Scientist: The target is the anti-sigma regulatory factor (Ser/Thr protein kinase) from Rhizobium: MSITRSTLGRMSAERRESVLRSLASMLQYSAGVAKLQQYPSWNEMEVLASELLQNAAAAAQESPEATETIVAQAIRLLSDFELRHPSGDFSYH

The starting nanobody, numbered sequentially along its chain, is: QVQLVESGGGLVQAGGSLRLSCAASGRTYSIFVLGWFRQAPGKEREFVAAIIRFVGSTYYADSVKGRFTISRDNAKNTVYLQMNSLKPEDTAVYYCAAAVNEYGVRNPEDYDYWGQGTQVTVSS

The predicted pose of the binder on its target:
Amino acid sequence: MSITRSTLGRMSAERRESVLRSLASMLQYSAGVAKLQQYPSWNEMEVLASELLQNAAAAAQESPEATETIVAQAIRLLSDFELRHPSGDFSYH
Amino acid sequence: QVQLVESGGGLVQAGGSLRLSCAASGRTYSIFVLGWFRQAPGKEREFVAAIIRFVGSTYYADSVKGRFTISRDNAKNTVYLQMNSLKPEDTAVYYCAAAVNEYGVRNPEDYDYWGQGTQVTVSS
């Protein structure tokens, strides 16, 4: 998922909030998978998902920059999890 | 609109240990990097350690590697610096800092928010 500064800047605050809430859902799902695998990042995913849900409206209304920061953190955490658990782990062969 | 408050400084004998804490409040969702810097009298502020807030990647100055450990508890919006095997040259005011991006994690000019500092004094 690629979300750039220019993309967020062109969105309405309502659309930015929707993006943040979608990321929270992705983090919650990934946290569940990580927790079942006893991968230690599951807690950080849950904390970030909670932070996104609590602050989505405020961050989206404040600025595209505030939205970018939290989006970047979510993407970084999800990407780091996927790197440690490549899609190949569950669907190979 | 991020506030950072350090605690845990004090006087310790050389070879001792000390743990610093930094509590973040306000719009903490804007924080990407948390770091520690220090400044001794008559010297420039220097990088000590940093951590990427959620991913947890860490960075250390060469002078503290193996002796200091940065960690965080994101549920409490707190970052820690465990300082072991302290030396008189570690004496300084220690500052917590926060950045909204990861550009130049070692460069104090790239940090957006700063605490007021906590004094650490290591006696010989």

Colleague: All the structures and binding outcomes here are computed predictions rather than measurements.

Scientist: Round one makes F32S/E102D, in the binder's CDR1 and CDR3 loops. What happens?

Colleague: Predicted affinity rises, and this becomes the template, the design that further mutations build on. Binder Phe32 lies against target Ala72 and Gln73, whereas Ser32 meets Thr69 and forms a backbone hydrogen bond with Gln73. Binder Asp102 gives up Glu102's salt bridge to target Arg76. Elsewhere in the binder, Tyr29 and Ile31 lose backbone hydrogen bonds, while Phe54 gains one to target Gln73 and reaches Ile70. The loops seem to reseat, but neither mutation can take sole credit.

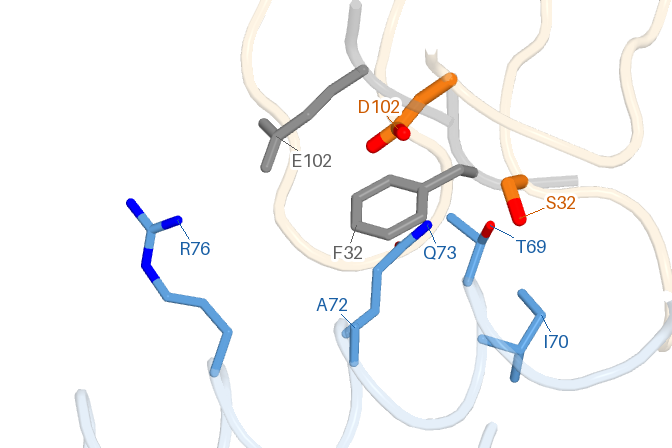
F32S/E102D near target Thr69, Gln73 and Arg76, with old side chains gray, new ones orange and target residues blue. Throughout, dashed lines are the polar contacts of just the one model drawn; the text follows the consensus of the predictions, so the two can differ.

Scientist: What about R53L/V55L, in CDR2?

Colleague: It comes out far behind in the prediction, with no reliable placement on the target. In the template, binder Arg53 forms a salt bridge with target Glu51, and binder Val55 rests against target Gln73 and Arg76. Leucine cannot replace that charge and may fit poorly at 55, so either change could be responsible.

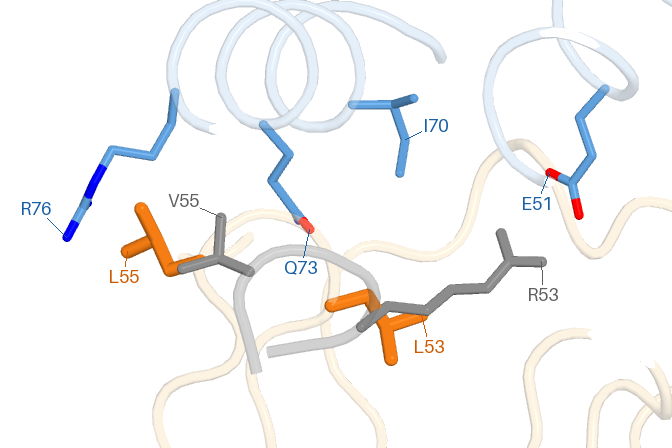
R53L/V55L overlaid on the template's pose, with target Glu51, Gln73 and Arg76.

Scientist: And introducing two tyrosines, S30Y/F54Y?

Colleague: Predicted affinity is essentially unchanged, so the template stays. Binder Tyr30 touches target Ala66 just as serine does. Binder Tyr54 keeps the phenylalanine's contacts with target Leu48, Ile70 and Gln73, loses Val47 and adds a hydrogen bond to Glu51. The gain and loss may cancel.

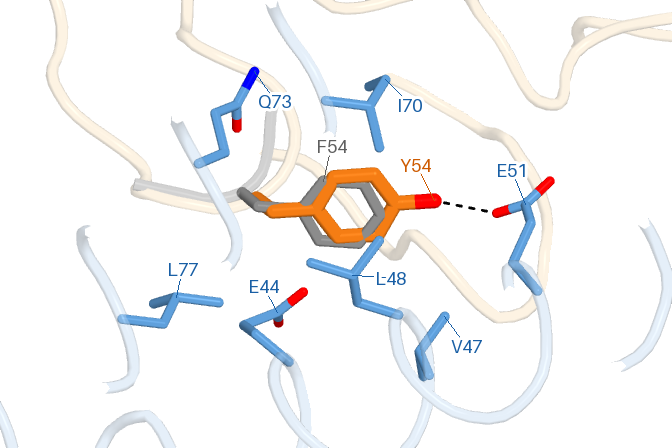
F54Y among target Val47, Leu48, Glu51, Ile70 and Gln73.

Scientist: How does Y29F/R53W fare?

Colleague: It is far inferior by the score, and no convincing complex emerges. Binder Tyr29 lies on target Asn55 and Ala59 and hydrogen-bonds to Glu62. Phenylalanine lacks its hydroxyl, while tryptophan at 53 cannot form the salt bridge to target Glu51. Removing the partners of both glutamates is a plausible cause.

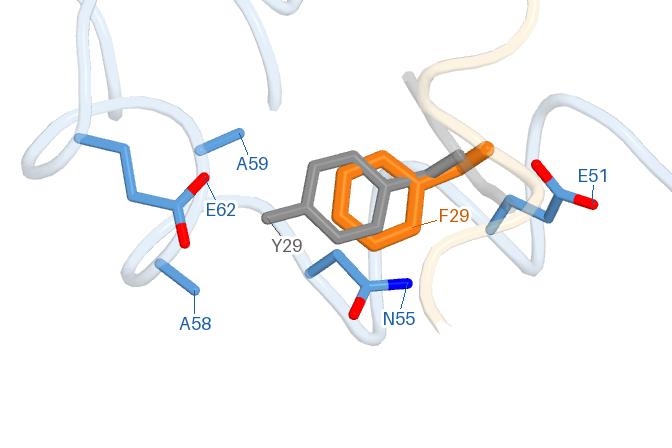
Y29F superimposed on the template's pose, beside target Asn55, Ala59 and Glu62.

Scientist: What does Y29I/S30Q do in CDR1?

Colleague: Predicted affinity falls sharply, leaving the binder's position uncertain. Isoleucine has neither the ring that covers target Asn55 and Ala59 nor a hydroxyl for Glu62. That points toward the loss of binder Tyr29, although the longer glutamine beside target Ala66 could contribute.

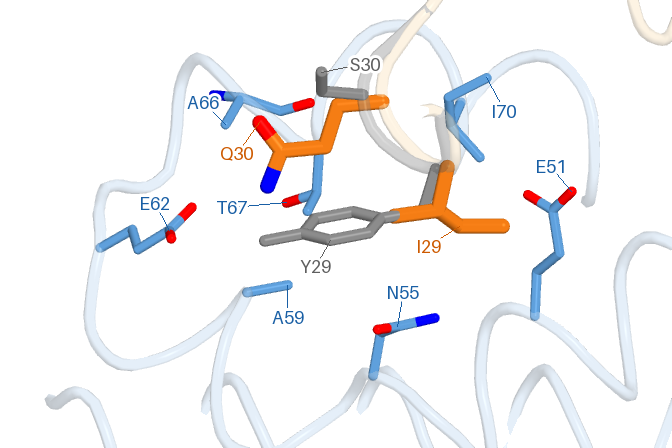
Y29I/S30Q laid onto the template's pose, with target Asn55, Ala59, Glu62 and Ala66.

Scientist: Round six is R27Y/S32L, in the same loop. What is the result?

Colleague: It is predicted to diminish binding greatly, and no dependable pose appears. Tyrosine removes the charge that pairs binder Arg27 with target Glu62. Leucine puts a hydrophobic branch where binder Ser32 meets the target's polar Thr69 and Gln73. This round cannot separate the two effects.

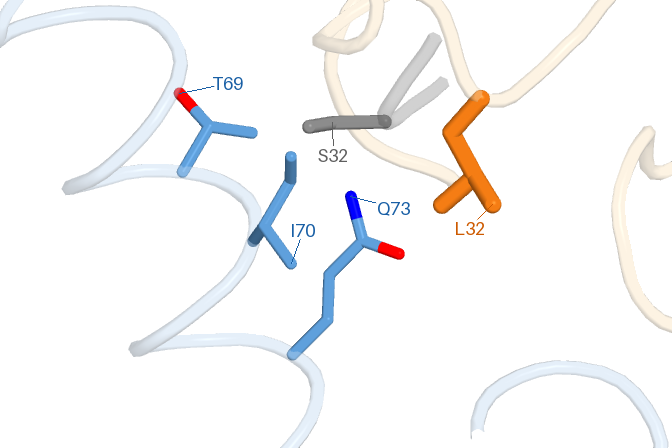
S32L beside target Thr69, Ile70 and Gln73.

Scientist: And V55N by itself, in CDR2?

Colleague: Predicted affinity falls steeply, with no trustworthy docking. Binder Val55 has a backbone hydrogen bond to target Gln73 and nestles against Gln73 and Arg76. Asparagine could in principle keep that bond, so the side chain probably matters. Those target residues have polar tips but hydrocarbon stems, which a compact nonpolar valine may suit better.

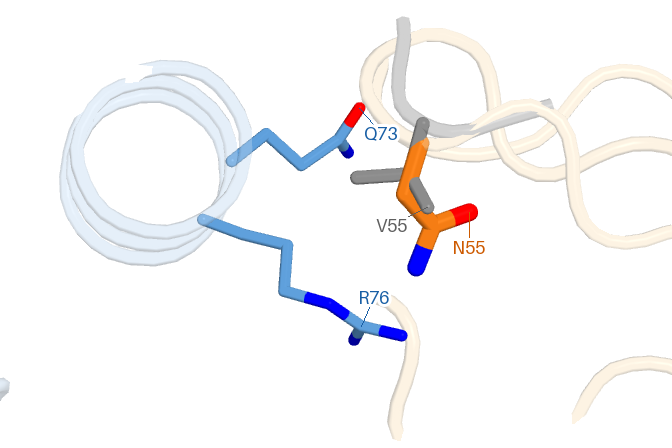
V55N overlaid on the template's pose, next to target Gln73 and Arg76.

Scientist: Where does S32Q/N101D land?

Colleague: Far behind in the prediction, without a settled binding mode. Binder Ser32 sits against target Thr69, which binder Asn101 in CDR3 only grazes. Glutamine may fit awkwardly there, and aspartate brings negative charge toward an already acidic surface, but both explanations are tentative.

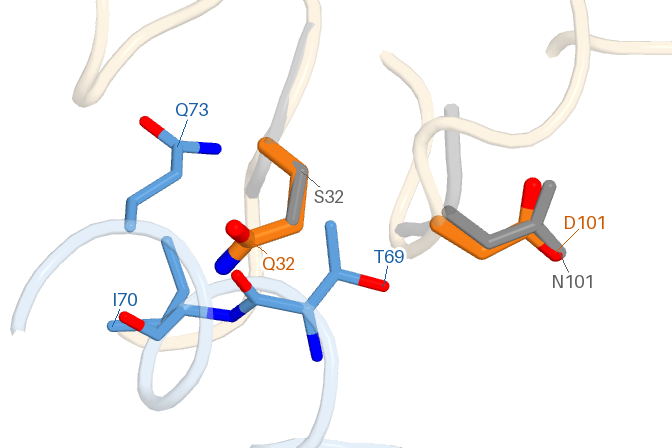
S32Q/N101D placed on the template's pose, with target Thr69, Ile70 and Gln73.

Scientist: How about V100T, in CDR3?

Colleague: The modelled interface improves, and V100T joins F32S/E102D in the template. Binder Val100 only brushes target Glu65, Ala66 and Thr69, whereas Thr100 makes a backbone hydrogen bond with Thr69. Threonine keeps valine's branched shape while exchanging a methyl for a hydroxyl, which probably suits this fairly polar patch.

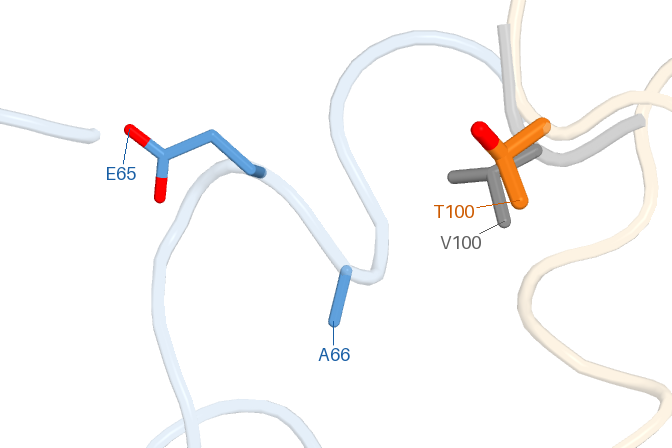
V100T near target Glu65 and Ala66.

Scientist: From that template, what does S30L/F54I give?

Colleague: It is inferior by the score and is not kept. Binder Leu30 makes fuller contact than serine, reaching target Ala59 and Ala66. Binder Ile54 picks up target Leu77 but loses Val47 and the backbone hydrogen bond to Gln73. Binder Ser32 and Val55 also lose their backbone bonds to that glutamine. New hydrogen bonds to it from binder Ser32 and Asp102 apparently do not compensate.

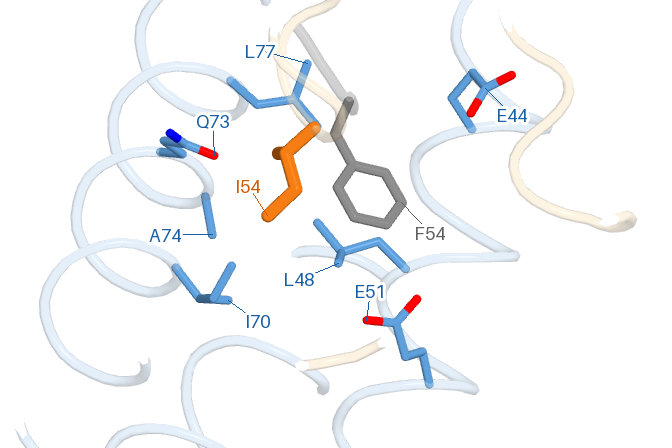
F54I among target Leu48, Ile70, Gln73 and Leu77.

Scientist: And with a different partner, as R27L/F54I?

Colleague: Predicted affinity falls a long way, and the binder finds no clear pose. Its salt bridge to target Glu62 goes, along with the ring that lies over Val47, Leu48 and Ile70. Since F54I still docks in the previous round, losing binder Arg27 is the likelier cause of the collapse, though position 30 differs too.

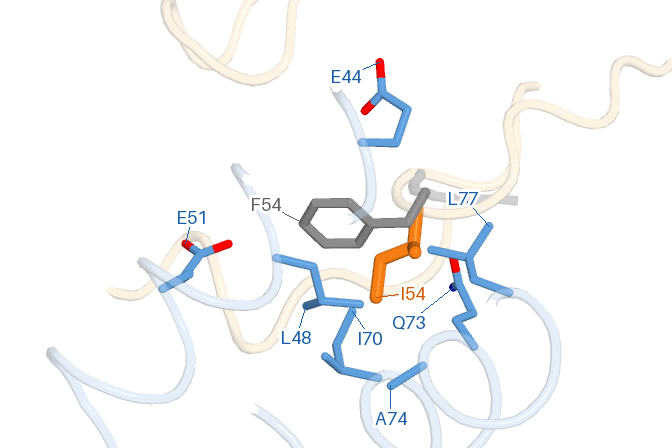
F54I superimposed on the template's pose, with target Leu48, Ile70, Gln73 and Leu77.

Scientist: What happens with S30P, in CDR1?

Colleague: It comes out well behind in the prediction, by a large margin. Proline, like serine, only skims target Ala66 and Ile70, and binder Asn74 even gains packing against target Glu44. The contacts do not explain the drop. Proline's restricted backbone might strain the loop.

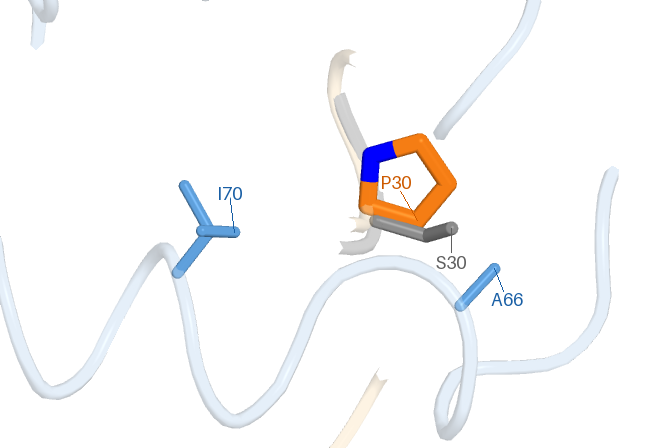
S30P beside target Ala66 and Ile70.

Scientist: Round thirteen spans CDR2 and CDR3 with I52F/N101L. How does it do?

Colleague: The pair is predicted to diminish binding severely, with no credible arrangement of the complex. Binder Ile52 leans on target Gln73, so a larger ring could disturb the hydrogen bonds gathered there. Binder Asn101 has only a glancing contact with target Thr69, but its replacement by a nonpolar leucine may also matter.

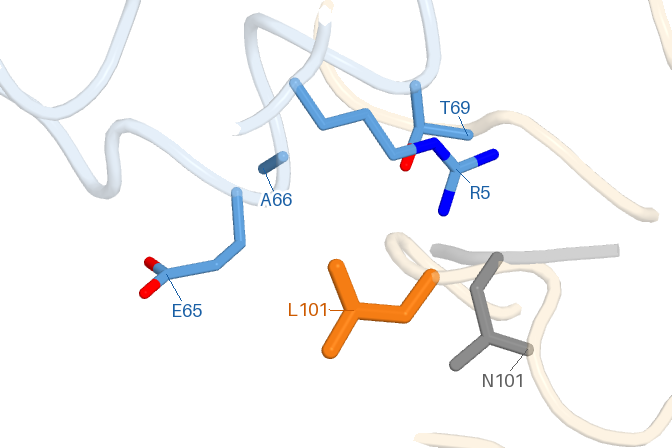
N101L near target Arg5, Glu65, Ala66 and Thr69.

Scientist: What about I31M/V55Y, in CDR1 and CDR2?

Colleague: The modelled interface deteriorates greatly. Binder Met31, like isoleucine, hardly reaches target Ile70. Binder Tyr55 keeps target Arg76 and extends to hydrogen-bond with Asp80, but loses valine's packing and backbone bond at Gln73. The binder's framework Arg72 also stops packing against target Glu44. The new contact seems a poor trade, although Met31 cannot be excluded as a cause.

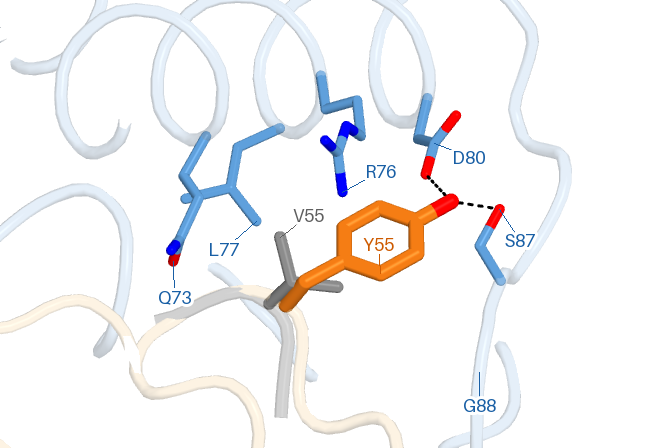
V55Y with target Gln73, Arg76 and Asp80.

Scientist: And S32E alone?

Colleague: Predicted affinity falls drastically, and the placement becomes unreliable. Binder Ser32 fits against target Thr69 and Gln73, on a helix that also carries Glu65 and Glu68, so a glutamate may be repelled. Size alone is an incomplete explanation, because the starting design docks with phenylalanine here.

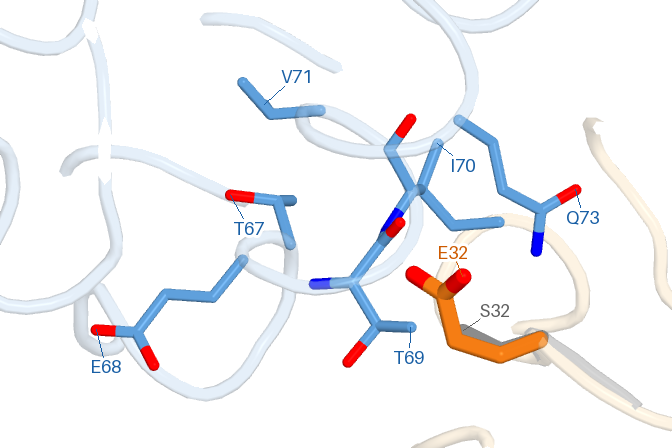
S32E laid onto the template's pose, beside target Glu68, Thr69, Ile70 and Gln73.

Scientist: What does T28I do, also in CDR1?

Colleague: By the score it is far inferior, with no well-defined complex. In the current template, binder Thr28 hydrogen-bonds to target Glu51. Isoleucine is similarly branched but has no hydroxyl, which suggests that this polar contact is important.

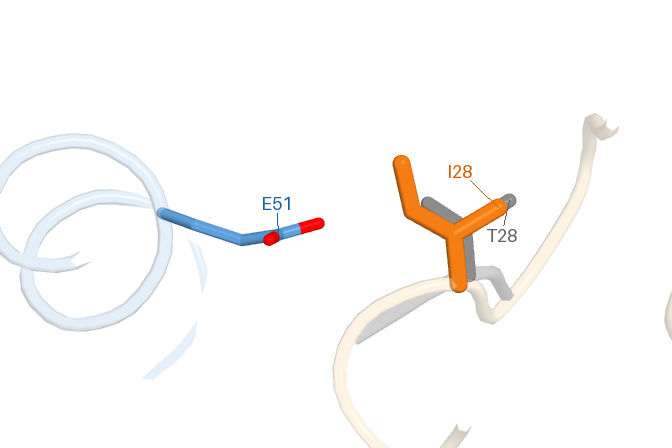
T28I overlaid on the template's pose, next to target Glu51.

Scientist: How does T100G, in CDR3, compare?

Colleague: It comes out behind in the prediction, so Thr100 stays. Glycine keeps the backbone hydrogen bond to target Thr69, and binder Asp102 gains a salt bridge with target Arg76. However, binder Tyr29, Ile52 and Phe54 lose packing against target Thr67, Gln73 and Ile70, respectively. A more flexible CDR3 may let the other loops shift.

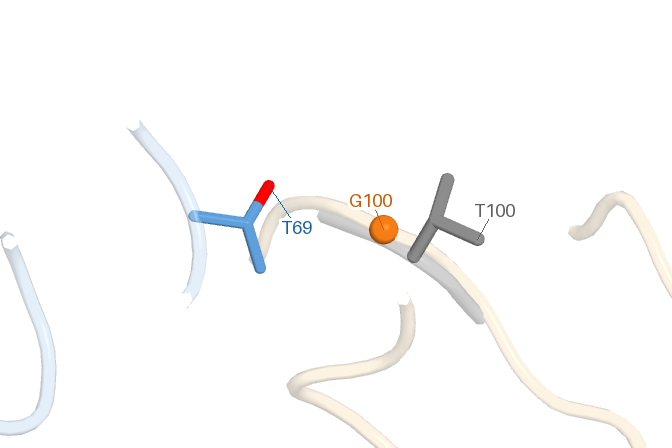
T100G beside target Thr69.

Scientist: And R27S, in CDR1?

Colleague: Predicted affinity falls heavily, and no pose is convincing. Binder Arg27 lies against target Glu62 and forms a salt bridge with it, and serine has neither the reach nor the charge. This mutation isolates the position, supporting the idea that losing arginine also hurts the pairs containing R27Y and R27L.

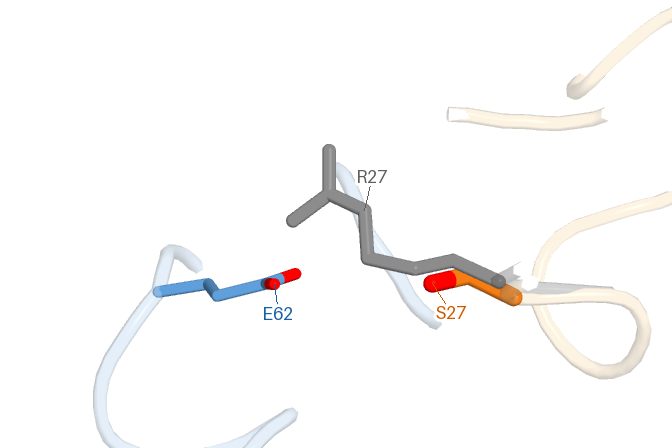
R27S superimposed on the template's pose, with target Glu62.

Scientist: Which design is best overall?

Colleague: The one carrying F32S/V100T/E102D. It comes out far ahead of the start in the prediction, with moderate confidence in its modelled interface. Its sequence is: QVQLVESGGGLVQAGGSLRLSCAASGRTYSISVLGWFRQAPGKEREFVAAIIRFVGSTYYADSVKGRFTISRDNAKNTVYLQMNSLKPEDTAVYYCAAATNDYGVRNPEDYDYWGQGTQVTVSS

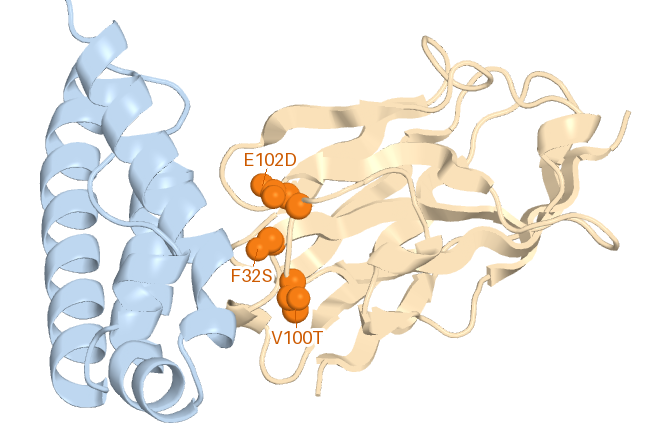
The whole final complex, with the target pale blue, the binder pale orange and the F32S/V100T/E102D side chains as orange spheres.

Scientist: So what does this target want from a binder?

Colleague: The predictions favor positive charges and hydrogen-bond donors facing the glutamates on its helices. Binder Arg27 and Tyr29 serve target Glu62, and binder Thr28 and Arg53 serve target Glu51, with single mutations giving the clearest evidence at 27 and 28. Framework Arg72 and Asn74 meet target Glu44, though neither is varied.

They also favor an aromatic ring at binder position 54, over target Leu48 and Ile70, and a compact nonpolar valine at 55. Near target Thr69, small polar side chains fare best: Thr100, and Ser32 together with Asp102. Backbone hydrogen bonds from binder positions 32, 54 and 55 to target Gln73 appear worth preserving.

The changes to avoid, by these predictions, are removing the glutamates' partners, or giving the binder proline at 30, glutamate at 32, asparagine at 55 or glycine at 100. A new contact at the edge seems unlikely to pay if it loosens the packing around target Ile70 and Gln73.